User: My target is a periplasmic protein from Campylobacterales: MKAKVMSLALMLALSSTLFATPPVPTKPQPHIKGVLPEVFNNASFDKKREALKADFKEREAIDKKREELRGKIKALELEKKILEINLQEAKATRDDTKINATLAQIVQQEAKISQEKAKEKQIIAEMEQSAISKINKILGY

My starting design is a 91-residue minibinder: MSEQEKRFAKYEPGSREARDAMAEVLKEYGSMAAAVAAMSGEAGERGQEFLDGFLELLALVNVEPDYEAVSRRTRQLMKDFDELADEVANQ

How does it sit on the target?

Reply: It lays its second and third helices against a helical stretch of the target. All structures and outcomes here are computed, not measured.

From binder helix 2, Arg16 forms a salt bridge with target Asp96, and Lys27 forms one with target Glu110 while lying across Leu103 and Val107. Binder Ser31 hydrogen-bonds to that same glutamate, and Ala34 and Ala38 rest against target Ala111 and Ser114, respectively.

From helix 3, Leu55 covers target Ala104, Val107 and Gln108, while Leu58 meets target Leu103 and Ala104. In the following loop, binder Asn62 touches target Asp96 and hydrogen-bonds to Asn100.

User: What does the binder edit Leu51Phe do?

Reply: It gives a far poorer predicted binder. Leu51, in helix 3, only grazes target Val107 and Ala111. With phenylalanine there is no reliable placement of the binder, so the cause is uncertain, but the rigid ring may need more room than is available. The starting sequence remains the working design.

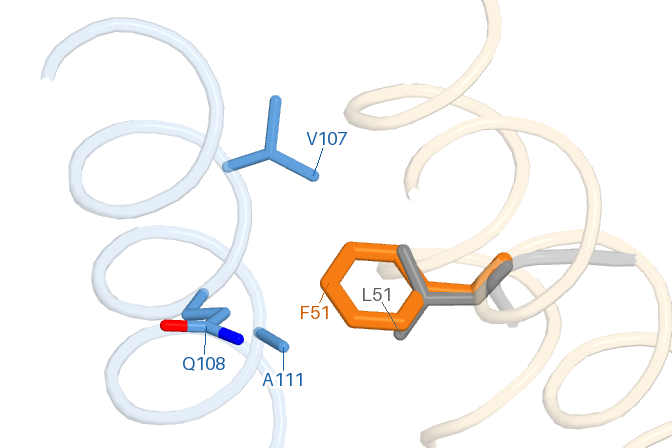
Leu51Phe is overlaid on the earlier design's pose near target Val107, Gln108 and Ala111, with the old side chain gray, the new one orange and target residues blue. These views use one predicted model apiece and draw its polar contacts as dashes; the text follows the consensus of the predictions, so the two can differ.

User: How about Lys27Glu?

Reply: Predicted affinity decreases, and the edit is dropped. Lysine offers its hydrocarbon stem to target Leu103 and Val107 and its positive tip to Glu110. The candidate has no dependable bound structure, but a negative charge facing Glu110 would plausibly turn attraction into repulsion.

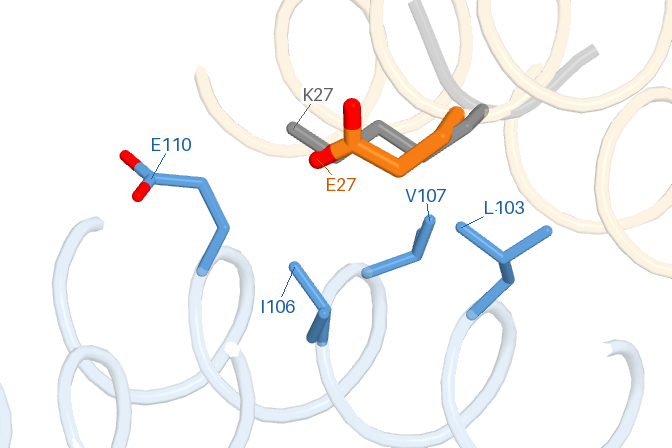
Lys27Glu is shown with target Leu103, Ile106, Val107 and Glu110.

User: And Ala38Gly?

Reply: The calculation disfavors it, so alanine stays. Glycine removes the methyl group that rests against target Ser114, and the binder's position becomes uncertain. Both the lost contact and glycine's tendency to loosen a helix could contribute.

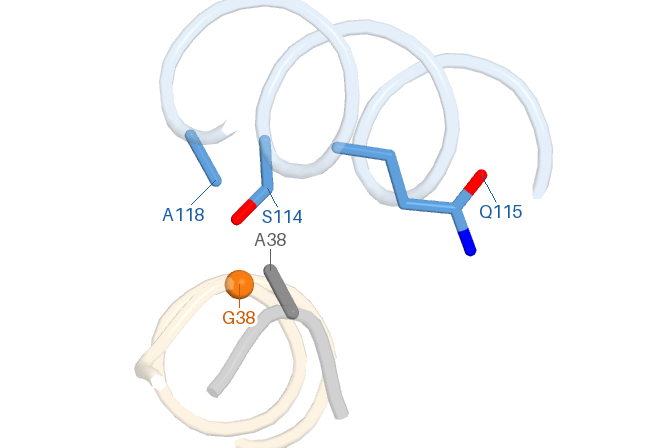
Ala38Gly appears beside target Ser114, Gln115 and Ala118.

User: What happens with Lys27Ala?

Reply: This candidate is predicted to bind more tightly and becomes the working design. Alanine keeps the contact with target Leu103 but gives up Val107 and the salt bridge to Glu110. Elsewhere, binder Glu24 gains a salt bridge with target Lys91, and binder Arg16 hydrogen-bonds to the backbone of target Arg94, while binder Asn62 leaves target Asp96.

A small, helix-friendly residue may let the binder settle more comfortably than either lysine or glutamate does. Salt bridges can be worth less than they appear, since pairing charges costs hydration and side-chain freedom.

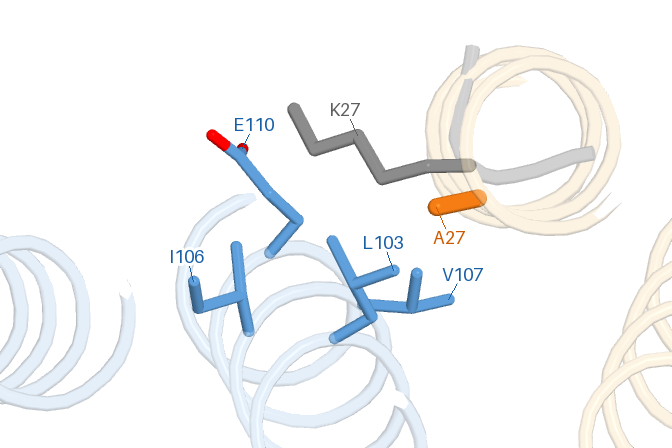
Lys27Ala is drawn among target Leu103, Ile106, Val107 and Glu110.

User: How does Leu51Val compare with that?

Reply: Predicted affinity is about the same, and Leu51 is retained. Leucine brushes target Val107 and Ala111, whereas the shorter valine just reaches Val107. Binder Ser31 also comes to rest against target Glu110. Taken with the phenylalanine result, this suggests that position 51 tolerates shrinking more readily than added bulk.

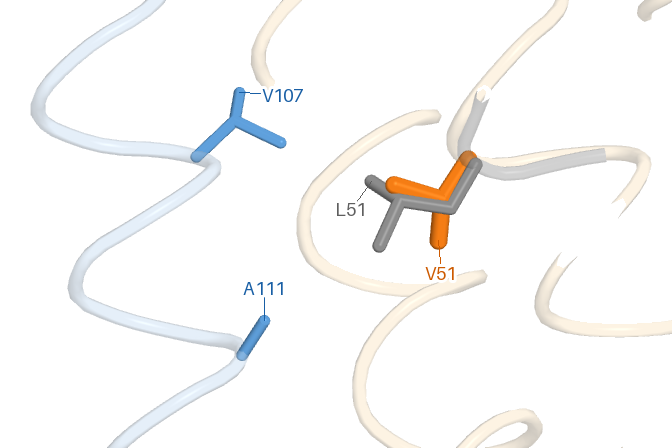
Leu51Val is shown near target Val107 and Ala111.

User: What about Ala38Leu?

Reply: The modelled interaction gets much weaker, so the edit is set aside. Alanine's methyl already reaches target Ser114, and with leucine no convincing complex emerges. The larger, branched side chain probably holds the helices apart.

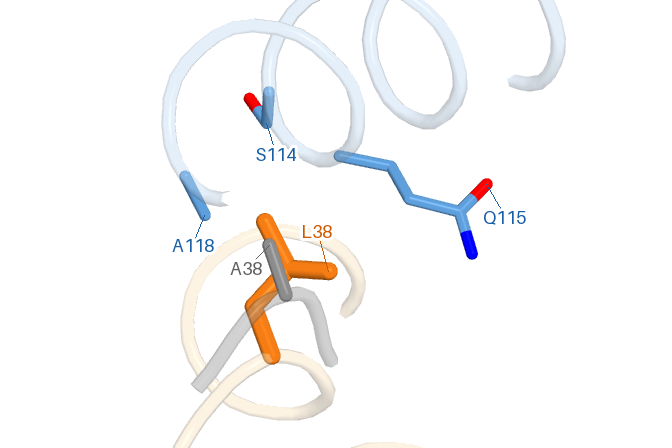
Ala38Leu is pictured with target Ser114, Gln115 and Ala118.

User: How does Leu55Ile fare?

Reply: It is strongly disfavored by the calculation, and leucine stays. Leu55 sits centrally, against target Ala104, Val107 and Gln108, while the isoleucine candidate cannot be placed with confidence. The two residues match in size and are both hydrophobic, but isoleucine branches next to the backbone, so shape is the likely issue.

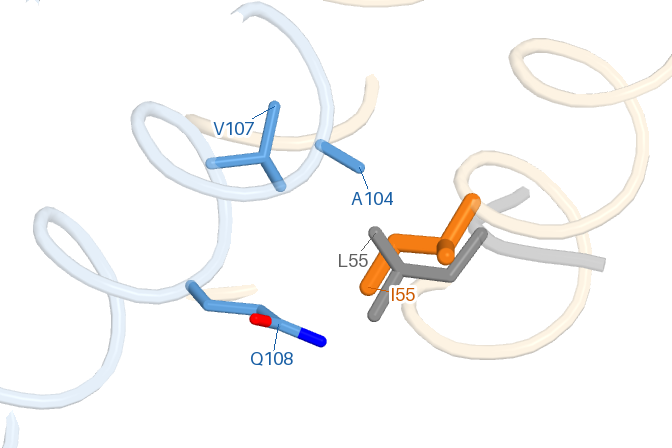
Leu55Ile appears with target Ala104, Val107 and Gln108.

User: And Gln48Lys?

Reply: The modelled interaction is essentially unchanged. Neither glutamine nor lysine keeps a consistent contact with the target from this helix 3 position, so the added charge seems to have no partner. The working design keeps Gln48.

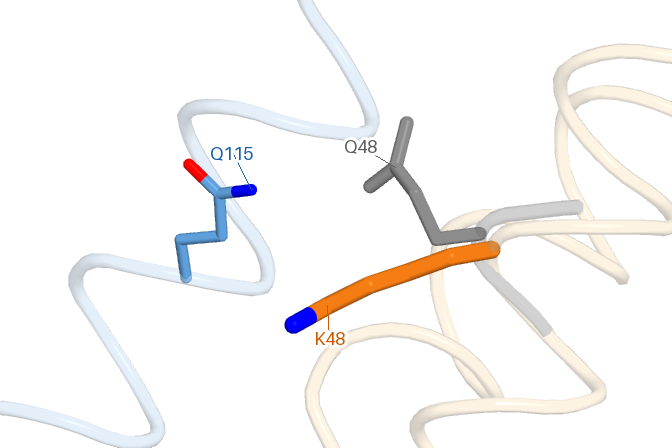
Gln48Lys is drawn with target Gln115.

User: What does Ala38Met do?

Reply: Predicted affinity decreases sharply, and the edit is discarded. Alanine's close fit against target Ser114 gives way to an unresolved binding arrangement. Methionine is more flexible than leucine yet also fares badly, which points to size. With glycine disfavored too, the space seems suited to about one methyl group.

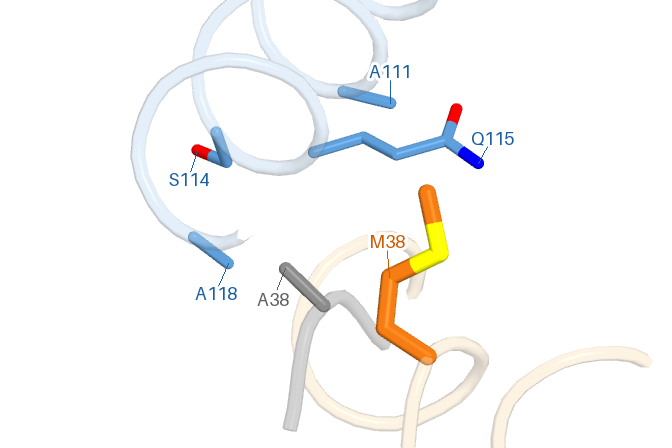
Ala38Met is shown alongside target Ala111, Ser114, Gln115 and Ala118.

User: What about Ala35Lys?

Reply: This is a better predicted binder, and Lys35 joins Ala27 in the working design. Ala35, in helix 2, only skims target Ser114, whereas lysine lies against target Glu110. Binder Ser31 and Ala34 also close in on that glutamate. The longer side chain may help seat this part of the helix, and a positive charge should suit the acidic neighbor, although no salt bridge is evident.

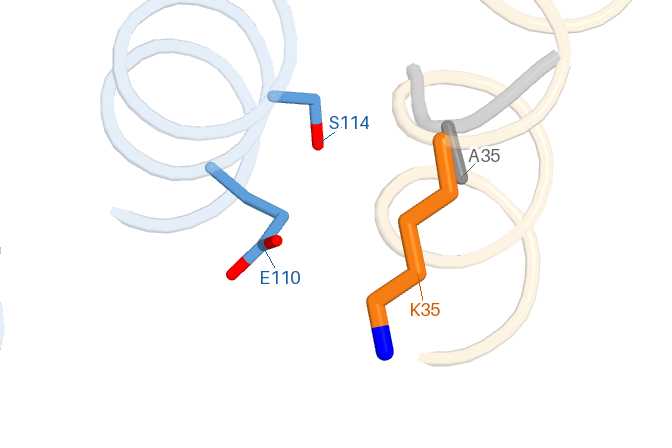
Ala35Lys is pictured beside target Glu110 and Ser114.

User: How does Leu58Tyr turn out?

Reply: The candidate is predicted to bind far more weakly, so Leu58 remains. Leucine nestles against target Leu103 and Ala104 while its backbone hydrogen-bonds to target Asn100. With tyrosine, the prediction settles on no clear complex. A broad ring with a polar hydroxyl may fit this compact hydrophobic patch poorly.

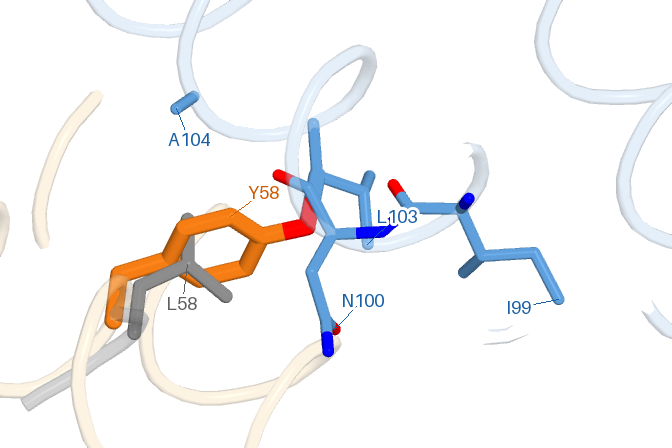
Leu58Tyr appears among target Ile99, Asn100, Leu103 and Ala104.

User: And Ser31Lys?

Reply: The calculation has no real preference, and serine is kept. Ser31 leans on target Glu110, and lysine holds that contact while extending to target Val107. The contacts do not explain why the extra reach brings no gain.

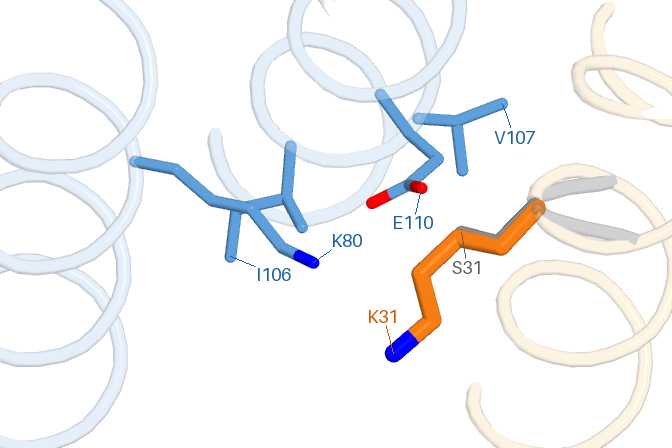
Ser31Lys is drawn with target Lys80, Ile106, Val107 and Glu110.

User: What happens with Asp20Leu?

Reply: Predicted affinity increases, and Leu20 is carried forward with Ala27 and Lys35. Asp20, in helix 2, holds a negative charge close to target Asp96. Leucine removes that charge and makes a hydrophobic contact with target Ile99. Binder Arg16 now lies against Asp96, though it loses its hydrogen bond to the backbone of target Arg94. Relief of repulsion and the new packing could both help, and this edit cannot separate them.

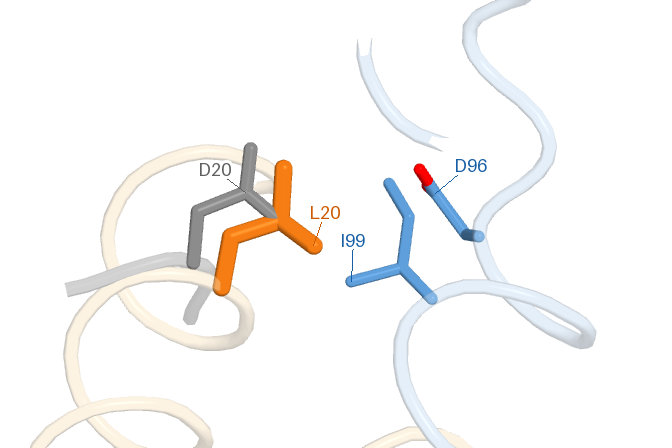
Asp20Leu is shown next to target Asp96 and Ile99.

User: How about Lys35Gln?

Reply: Predicted affinity holds roughly level, so lysine stays. In the current working design, Lys35 makes only glancing contact with target Glu110 and Ser114, while glutamine hydrogen-bonds to Glu110. A long polar side chain appears sufficient here, even without a positive charge.

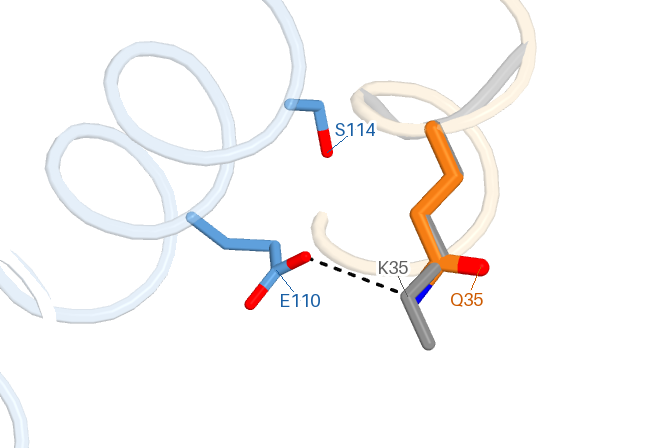
Lys35Gln appears near target Glu110 and Ser114.

User: What does Ala34Arg do?

Reply: It makes a much poorer predicted binder and is not adopted. Ala34 tucks against target Glu110 and Ala111, and the arginine candidate yields no trustworthy bound arrangement. Arginine can pair with glutamate, but the helices probably approach too closely here to admit it.

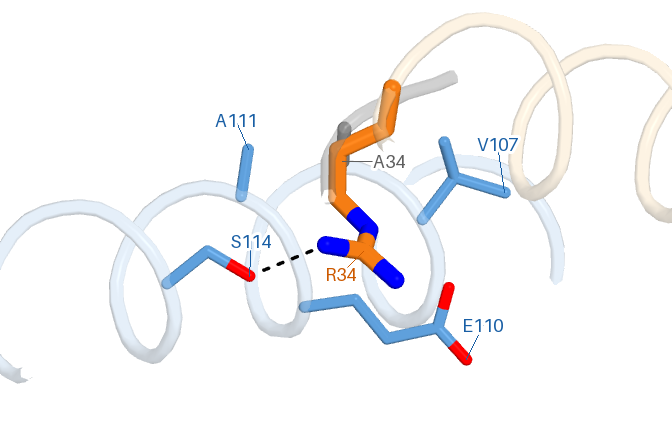
Ala34Arg is pictured with target Val107, Glu110, Ala111 and Ser114.

User: And Val61Asn?

Reply: The modelled interaction is about as strong as before, and Val61 stays. At the end of helix 3, valine lightly contacts target Asn100, whereas asparagine hydrogen-bonds to it. That bond may merely replace ones that both amides would otherwise make with water.

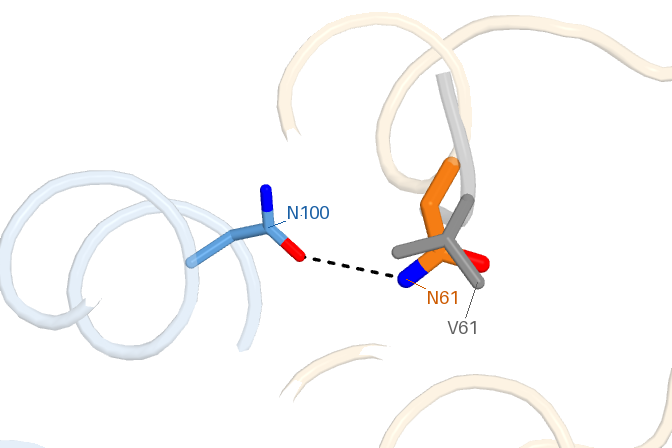
Val61Asn is drawn beside target Asn100.

User: Which candidate is best overall?

Reply: The one carrying Asp20Leu+Lys27Ala+Ala35Lys, which is a far better predicted binder than the start and has a confidently modelled interface.

Its sequence is: MSEQEKRFAKYEPGSREARLAMAEVLAEYGSMAAKVAAMSGEAGERGQEFLDGFLELLALVNVEPDYEAVSRRTRQLMKDFDELADEVANQ

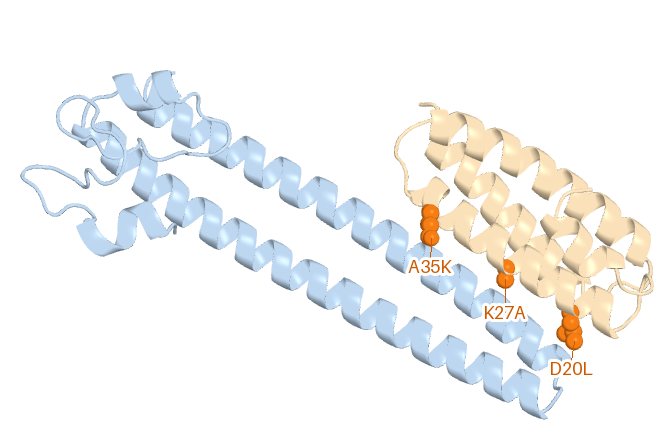
The whole final complex shows the target in pale blue and the binder in pale orange, with the side chains changed by Asp20Leu+Lys27Ala+Ala35Lys as orange spheres.

User: What does this target want from a binder?

Reply: The predictions favor a closely fitted hydrophobic center with polar partners around it. Binder Leu55 and Leu58 cover the target patch formed by Leu103, Ala104 and Val107, and leucine is strongly preferred over isoleucine at 55 and tyrosine at 58.

Along binder helix 2, they favor alanine at 27, 34 and 38, facing target Leu103, Ala111 and Ser114. Binder position 20 does better with leucine against target Ile99, and position 35 suits a long polar residue, lysine or glutamine, near target Glu110. Salt bridges from binder Arg16 to target Asp96 and from binder Glu24 to target Lys91 complete the modelled interface, together with binder Asn62 against target Asn100, though no edit tests those three directly.

The predictions argue against acidic binder residues at 20 and 27, near the target's own acids, against bulky replacements at 34, 38 and 51, and against glycine at 38. Binder positions 31, 48 and 61 accept the substitutions tried with little effect, even where a contact is added. For this target, the calculation favors side chains that fit the available space and keep like charges apart.